# Side-chain changes in a nanobody against GldH

A glutamate on a strand of GldH, a gliding motility-associated lipoprotein from Barnesiella, sits at the centre of this site, surrounded by aromatic, polar and charged side chains of the starting nanobody. The structures and binding effects here are all model predictions, so experiments might show something different.

Target sequence, possibly one domain of the protein: MKKTGLLIGLAVVGLGSICSCRQTDVYNEFNTLPRNGWFKRDVQRFTPESPDSTGRYDLYLTLRHNGDYAYRNLWLFVSYTGADGEQKTDTVNCELADEFGRWSGGGWGSYYQQELLLDDCFRFVGKEQVVTIQQAMRDDRIRGISDVGIRIAPHTEP

Starting nanobody: QVQLVESGGGLVQPGGSLRLSCVASGFTIIFAAINWFRQAPGKEREFVAGVPPLDGEPYYADSVKGRFTVSRDDAKNTVYLQMNSLKPEDTGVYYCKRSGLTPSGDLWGQGTQVTVSS

The predicted pose of the binder on its target:
Amino acid sequence: MKKTGLLIGLAVVGLGSICSCRQTDVYNEFNTLPRNGWFKRDVQRFTPESPDSTGRYDLYLTLRHNGDYAYRNLWLFVSYTGADGEQKTDTVNCELADEFGRWSGGGWGSYYQQELLLDDCFRFVGKEQVVTIQQAMRDDRIRGISDVGIRIAPHTEP
Amino acid sequence: QVQLVESGGGLVQPGGSLRLSCVASGFTIIFAAINWFRQAPGKEREFVAGVPPLDGEPYYADSVKGRFTVSRDDAKNTVYLQMNSLKPEDTGVYYCKRSGLTPSGDLWGQGTQVTVSS
């Protein structure tokens, strides 16, 4: 989020490019899911290319959903190849609404967007990396998830 | 109880073959990433081969590509490592690992010894 640079924004507003935190991403893509539903066997694949600079990255899951989604949670299987070729996977619980049914994501208009940090020690293996996302709900088909995505950004020390 | 148990290790001559098994208990392997690591005497544990969940393609360390094959039998809840054309440098304790996105999701087996010598 913003540091004291926002105060500078009041005084020297013309430097807007510095305020675009998302401009440091090395990958930020969404796959649009079919309007008739996301089937369990419809595994979403992402193939970010390794950047020129090597190093440690933060890997995020991103989601867009509408108000017609029927549940408060979305369970996902996420898998990718880790450092040295190690195959990694986890079951991820995305809480989309609180106990009162209020959506937790940032939303305007017809959809809500959320982001979840998956791995703060992500490293690329080879030229291309495959990351997969599969819905892990009990239903074979779910509706109301419009997009699922992966964002990768250089890790910054806390 | 959640565990992985390796078996199939032993003594073999260079050029020979072995098949290691990793049997999982307390969870199903179809949704897990299962990896083989090995540790030679005096060296750090190193990645050998791994299989992602479901129908994902296996991944191999460069040192074993073309010689080792990892496979999964979901009905037996078992992962196999077929090791062909064994070399003395393949000697070590072989471990099966279920790897999570973070270390808290990791599960190690106890290992099985593989010795390749004439």
């Amino acid at each position: 989020m913003k540091k004291t640079g926002l105060l500078i924004g009041l005084a020297v507003v013309g430097l807007g490019s510095i305020c675009s935190c998302r401009q440091t991403d090395v990958y930020n893509e969404f796959n649009t899911l079919p309007r008739n539903g996301w089937f369990k066997r419809d595994v979403q694949r992402f193939t970010p290319e390794s950047p020129d600079s090597t190093g440690r990255y933060d890997l995020y899951l991103t989601l867009r959903h509408n108000g017609d989604y029927a549940y408060r949670n979305l369970w996902l299987f996420v898998s990718y190849t880790g450092a040295d070729g190690e195959q990694k996977t986890d079951t991820v619980n995305c809480e989309l609404a609180d106990e009162f049914g209020r959506w937790s994501g940032g939303g305007w208009g017809s959809y809500y967007q959320q982001e979840l940090l998956l791995d703060d020690c992500f490293r690329f293996v080879g030229k291309e990396q495959v990351v997969t996302i599969q819905q892990a709900m009990r239903d074979d088909r779910i509706r109301g998830i419009s997009d699922v995505g992966i964002r990768i950004a250089p890790h910054t020390e806390p | 109880q959640v565990q992985l148990v390796e078996s199939g290790g032993g003594l073999v001559q260079p050029g020979g073959s072995l098949r290691l098994s990793c049997v999982a208990s307390g969870f199903t392997i179809i949704f897990a990433a299962i990896n083989w690591f090995r540790q030679a005497p005096g060296k750090e544990r190193e990645f050998v081969a791994g299989v992602p969940p479901l129908d994902g393609e296996p991944y191999y360390a460069d040192s074993v590509k073309g010689r080792f094959t990892v496979s999964r039998d979901d009905a037996k809840n078992t992962v196999y490592l077929q090791m062909n054309s064994l070399k003395p440098e393949d000697t070590g304790v072989y471990y099966c690992k279920r790897s999570g996105l973070t270390p808290s999701g990791d599960l190690w087996g106890q290992g099985t010894q593989v010795t390749v010598s004439s």

Numbering is sequential along each chain and follows no antibody scheme. The glutamate is target E86, which meets binder N35, F37 and F47, forms a salt bridge with K97 and hydrogen-bonds to S99. Below, residues belong to the binder unless marked as the target's.

## Trial 1: V to T at position 51, L to K at position 101

With T51 and K101, the design ranks far lower than the start and has no reliable pose. V51 in CDR2 only grazes target Q87, but L101 in CDR3 lies against target Y80, K88, T89 and D90. A positive charge beside target K88 may be a poor substitute for that hydrophobic packing.

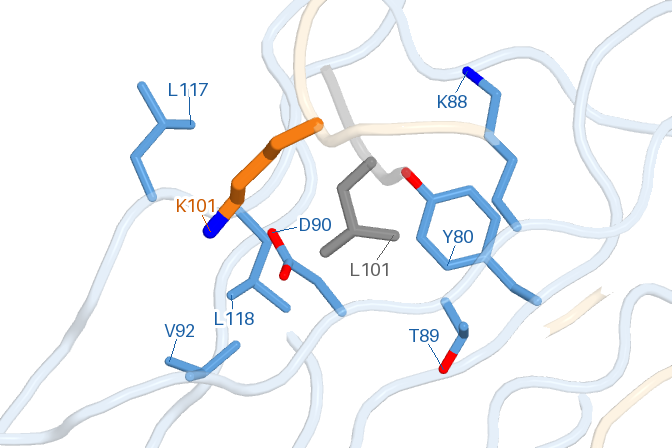
L to K at position 101, overlaid on the earlier pose, with the old side chain gray, the new one orange and target residues, including Y80, K88 and D90, blue. Here and below, any dashes link polar atoms that lie close in one sampled model; the discussion ignores those that don't recur across predictions.

## Trial 2: A to H at position 33, T to W at position 102

The H33 and W102 variant ranks far worse and cannot be placed with confidence. A33 in CDR1 fits against target Q87, K88 and T89, while T102 just brushes target L118. Either new ring could be too bulky.

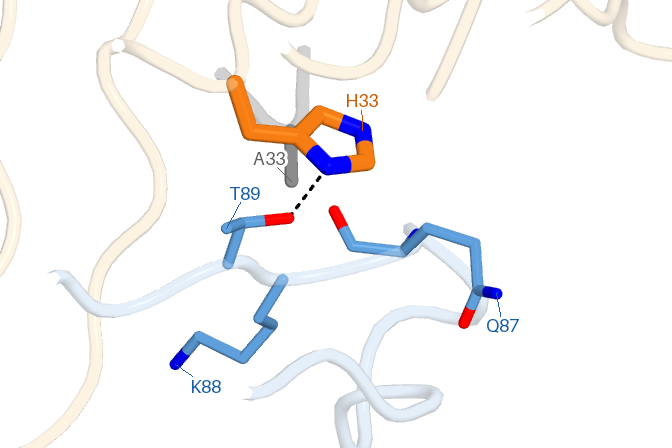
A to H at position 33, with target Q87, K88 and T89.

## Trial 3: Y to I at position 59, G to K at position 100

Computed binding goes up with I59 and K100, making this the current lead. Y59 rests on target T81 and G85, whereas isoleucine meets target Q87. Glycine hardly reaches the target, but lysine forms a salt bridge with target D90. That charge pair is a plausible source of the gain, though neither change is tested alone.

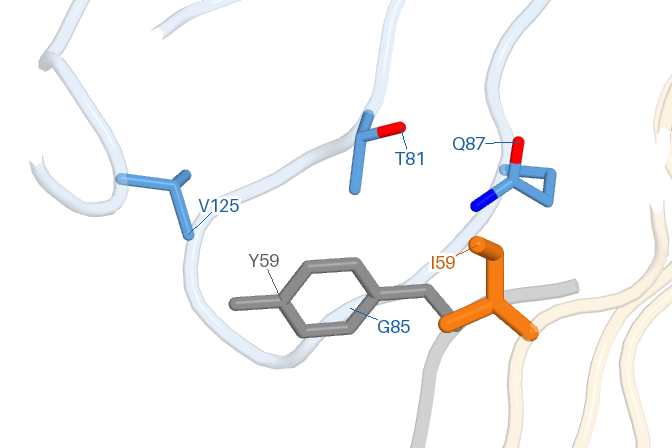
Y to I at position 59, with target T81, G85 and Q87.

## Trial 4: A to P at position 32, L to W at position 101

Adding P32 and W101 makes the design rank lower than the current lead. Position 32 stays marginal to target T89. Tryptophan keeps much of leucine's packing and reaches target L118, but loses target K88 and a backbone hydrogen bond to target D90. A33 also trades some packing for a backbone hydrogen bond, suggesting a shifted fit.

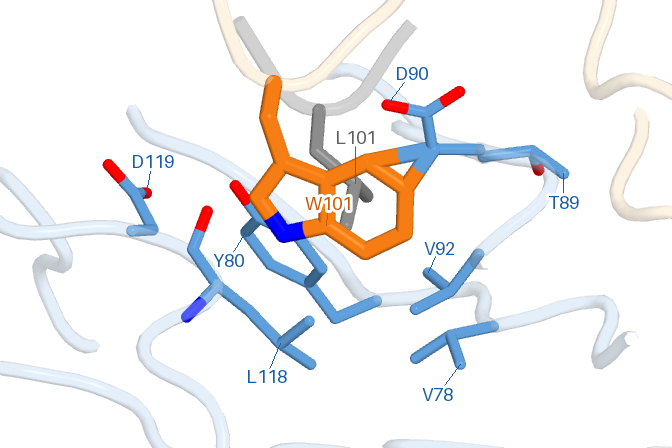
L to W at position 101, with target V78, Y80, D90 and L118.

## Trial 5: A to K at position 33, T to H at position 102

K33 with H102 sends computed binding far down, leaving no dependable pose. T102 only skims target D90, so crowding where A33 meets target Q87, K88 and T89 seems the likelier cause. Trial 2 agrees, although it also alters both positions.

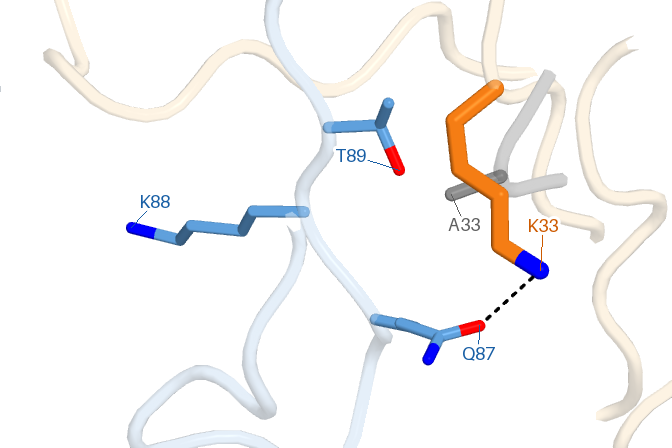
A to K at position 33, with target Q87, K88 and T89.

## Trial 6: I to V at position 29, F to I at position 31

The design with V29 and I31 ranks higher and becomes the current lead. Position 29 has no consistent target contact either way. I31 replaces an aromatic ring with a branched hydrocarbon against target F77, while I59 loses touch with target Q87. These contacts do not explain the gain.

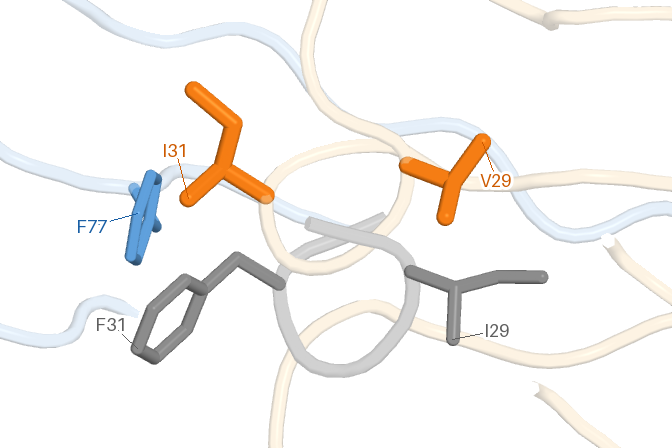
F to I at position 31 and I to V at position 29, with target F77.

## Trial 7: L to I at position 101, T to V at position 102

Together, I101 and V102 rank far worse. Isoleucine keeps target V78, Y80 and D90 and gains D119, but leaves target K88 and T89. Valine loses threonine's packing against target D119. Isoleucine branches closer to the backbone than leaucine's isomeric side chain does, which may spoil the fit along the strand.

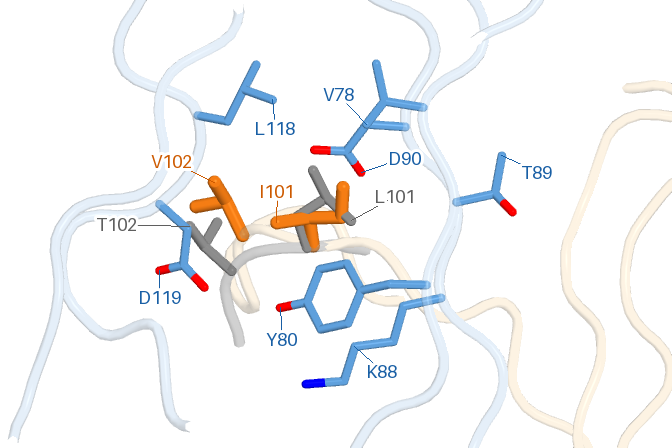
L to I at position 101 and T to V at position 102, with target Y80, K88, T89 and D119.

## Trial 8: P to Y at position 52, K to N at position 100

Computed binding drops steeply with Y52 and N100, and no convincing complex emerges. Tyrosine may not fit where compact P52 meets target Q87, and asparagine lacks the reach and charge that K100 offers target D90.

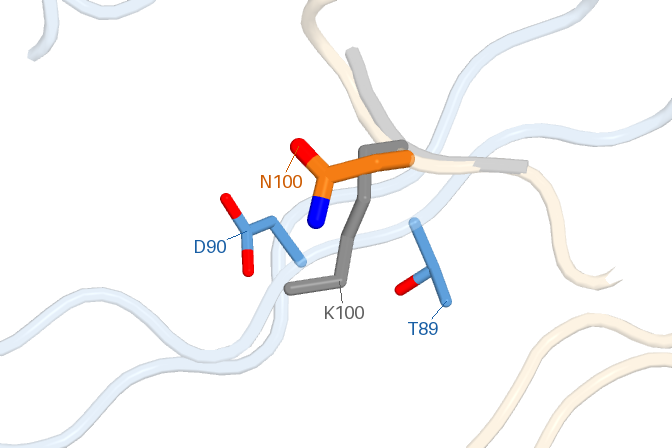
K to N at position 100, with target T89 and D90.

## Trial 9: I to L at position 59, S to N at position 99

The L59 and N99 pair ranks far lower, without a trustworthy pose. In the current lead, I59 touches target G85, and S99 hydrogen-bonds to target E86 while pairing backbones with target T89. Such a close approach may leave no room for asparagine.

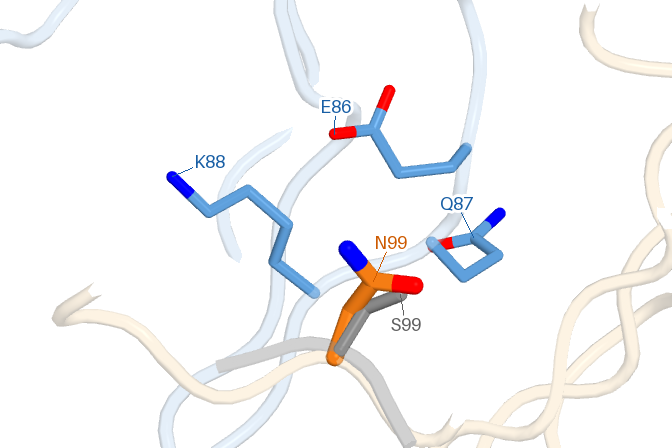
S to N at position 99, with target E86, Q87 and K88.

## Trial 10: G to F at position 50, I to L at position 59

With F50 and L59, computed binding goes down sharply. Both settle against target Q87, which G50 scarcely reaches. A33 and N35 lose their packing there, and F47 leaves target D84. The new ring may displace its neighbours, at a cost that K100's regained salt bridge does not offset.

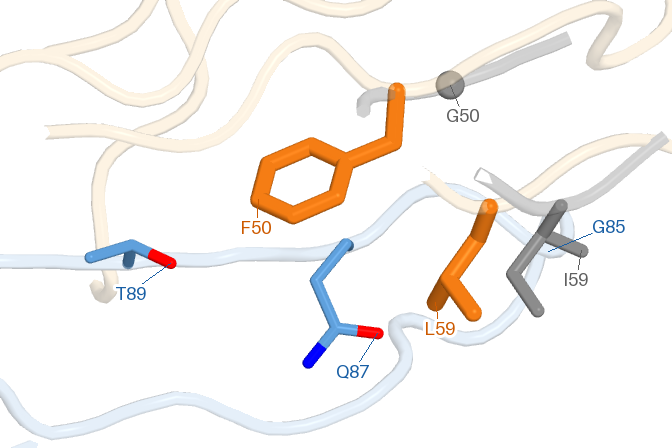
G to F at position 50 and I to L at position 59, with target G85, Q87 and T89.

## Trial 11: G to T at position 50, P to L at position 52

The variant carrying T50 and L52 ranks worse. Both contact target Q87, and K100 regains its salt bridge, but A33 loses target K88 and F47 loses target D84. L101's backbone hydrogen bond also moves from target D90 to K88, so added bulk seems to reseat the binder.

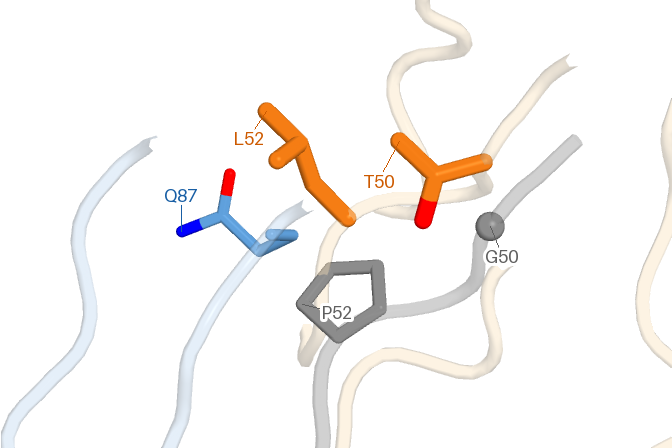
G to T at position 50 and P to L at position 52, with target Q87.

## Trial 12: I to R at position 30, P to A at position 53

R30 with A53 ranks better, and both join the current lead. Position 30 still has no lasting target contact, and alanine sits on target T89 as proline does. I59 regains target Q87 and K100 its salt bridge to target D90, while L101 loses its backbone hydrogen bond there. The benefit may come indirectly, through loop adjustment.

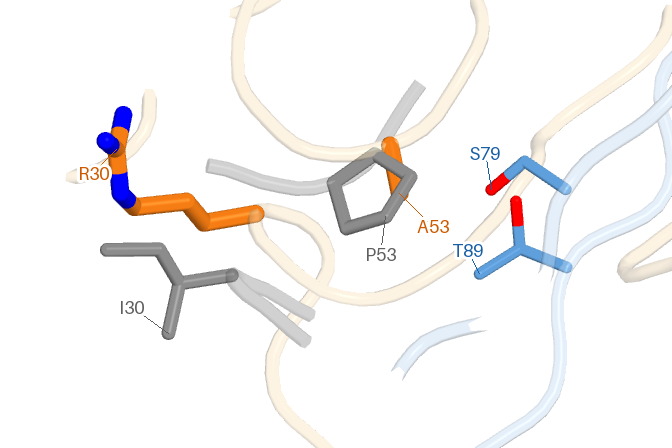
P to A at position 53 and I to R at position 30, with target S79 and T89.

## Trial 13: I to L at position 59, L to S at position 101

Computed binding goes down with L59 and S101. Position 59 shifts from target Q87 to G85. Serine hydrogen-bonds to target D90 and the backbone of target L118, but gives up target V78, K88 and T89, and K100's salt bridge disappears. The new polar bonds apparently cannot cover those losses.

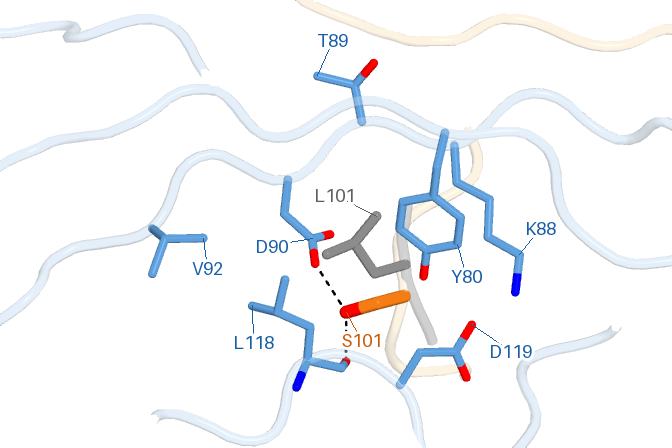
L to S at position 101, with target Y80, D90, L118 and D119.

## Trial 14: S to R at position 99, L to M at position 101

Combining R99 and M101 gives a design that ranks far lower, its placement uncertain. Arginine could in principle pair with target E86, but is probably too long for serine's niche. Flexible methionine may also fit less well than leucine against target V78 and Y80.

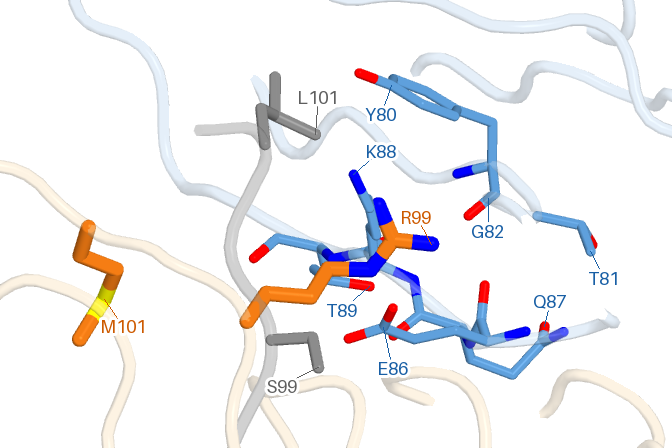
S to R at position 99 and L to M at position 101, overlaid on the earlier pose, with target Y80, E86 and K88.

## Trial 15: S to R at position 99, L to D at position 101

R99 paired with D101 ranks far worse, again with no reliable pose. Besides the possible crowding at position 99, aspartate would bring a negative charge near target D90 and remove leucine's hydrophobic surface.

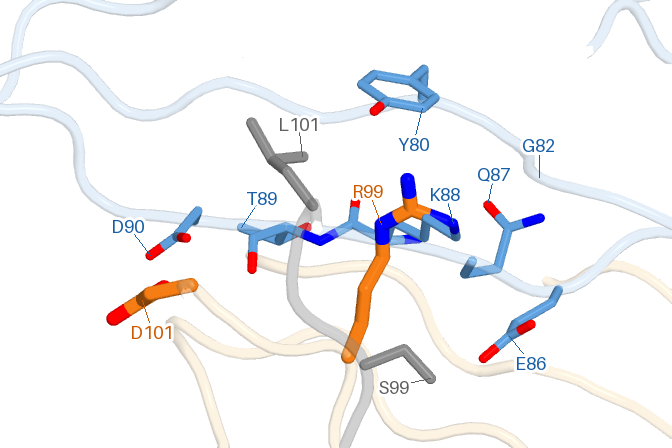
S to R at position 99 and L to D at position 101, overlaid on the earlier pose, with target Y80, E86 and D90.

## Trial 16: G to Q at position 50, P to A at position 52

With Q50 and A52, computed binding falls a long way and the pose is unresolved. Both original residues lie by target Q87. Glutamine may crowd it, while alanine gives up proline's rigidity.

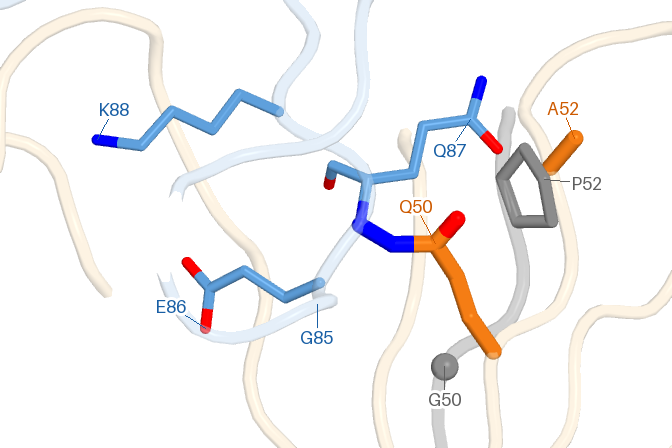
G to Q at position 50 and P to A at position 52, with target G85, E86 and Q87.

## Trial 17: A to P at position 32, G to K at position 50

The P32 and K50 design ranks far lower and finds no credible placement. A32 has no stable target contact, though proline could distort CDR1. Every replacement of G50 accompanies a loss, suggesting little room beside target Q87, but none is tested alone.

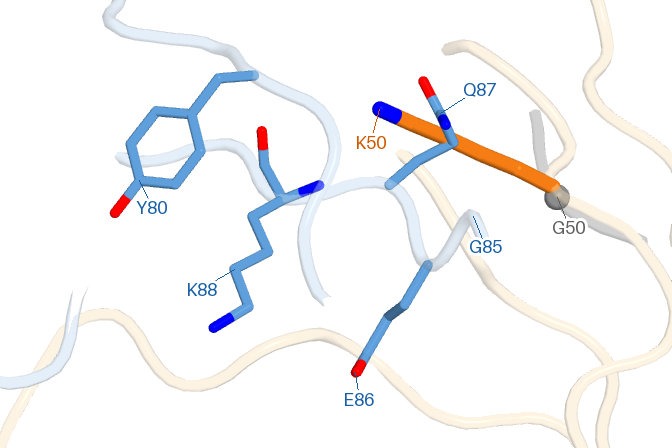
G to K at position 50, overlaid on the earlier pose, with target G85, E86 and Q87.

## Trial 18: I to R at position 59, S to G at position 99

R59 with G99 ranks lower. Arginine keeps isoleucine's contact with target Q87. Glycine preserves the backbone pairing with target T89, but loses serine's hydrogen bond to target E86 and its packing against target E86 and K88. Small size alone seems insufficient here.

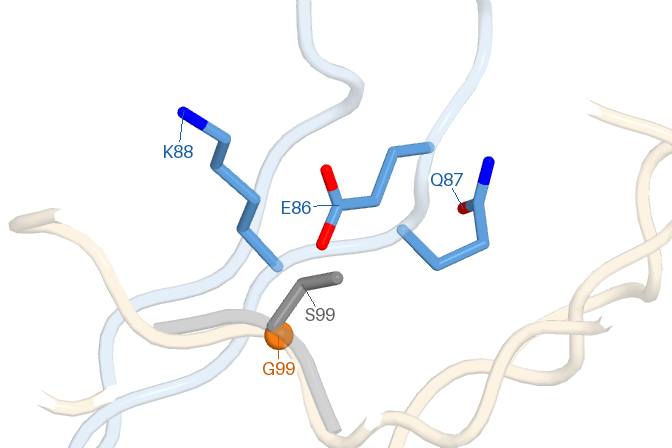
S to G at position 99, with target E86, Q87 and K88.

## The final design and what GldH wants

The best design carries V29, R30, I31, A53, I59 and K100, from trials 3, 6 and 12. It ranks far higher than the start, and its interface is confidently predicted.

Final sequence: QVQLVESGGGLVQPGGSLRLSCVASGFTVRIAAINWFRQAPGKEREFVAGVPALDGEPIYADSVKGRFTVSRDDAKNTVYLQMNSLKPEDTGVYYCKRSKLTPSGDLWGQGTQVTVSS

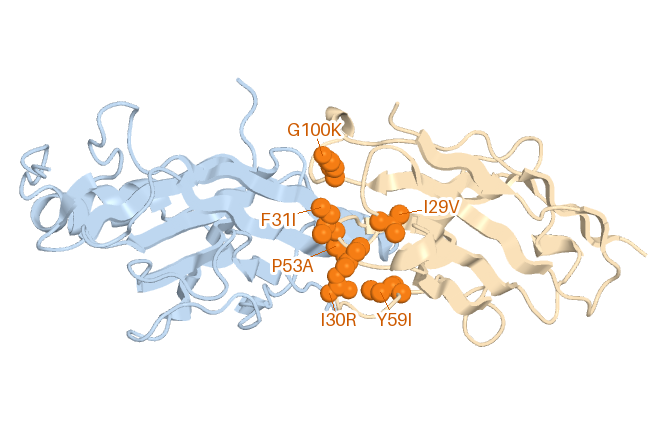
The final complex, with the target pale blue, the binder pale orange and side chains that differ from the start as orange spheres.

The predictions favor a binder that lies close along the target strand from G85 to D90. N35, F37, F47, K97 and S99 surround target E86 with aromatic packing, a positive charge and a small hydrogen-bond donor. Leucine at position 101 spans target V78, Y80 and K88 through D90, and lysine at position 100 complements target D90. Modest hydrophobic side chains complete the fit: I31 and L54 on target F77, P52 and I59 on target Q87, and A53 on target T89.

Because changes come in pairs, single-position preferences remain inferences. With that caution, the predictions favor keeping A33, G50, P52, S99 and L101, and avoiding added bulk against the strand or a charged, polar or differently shaped residue at position 101.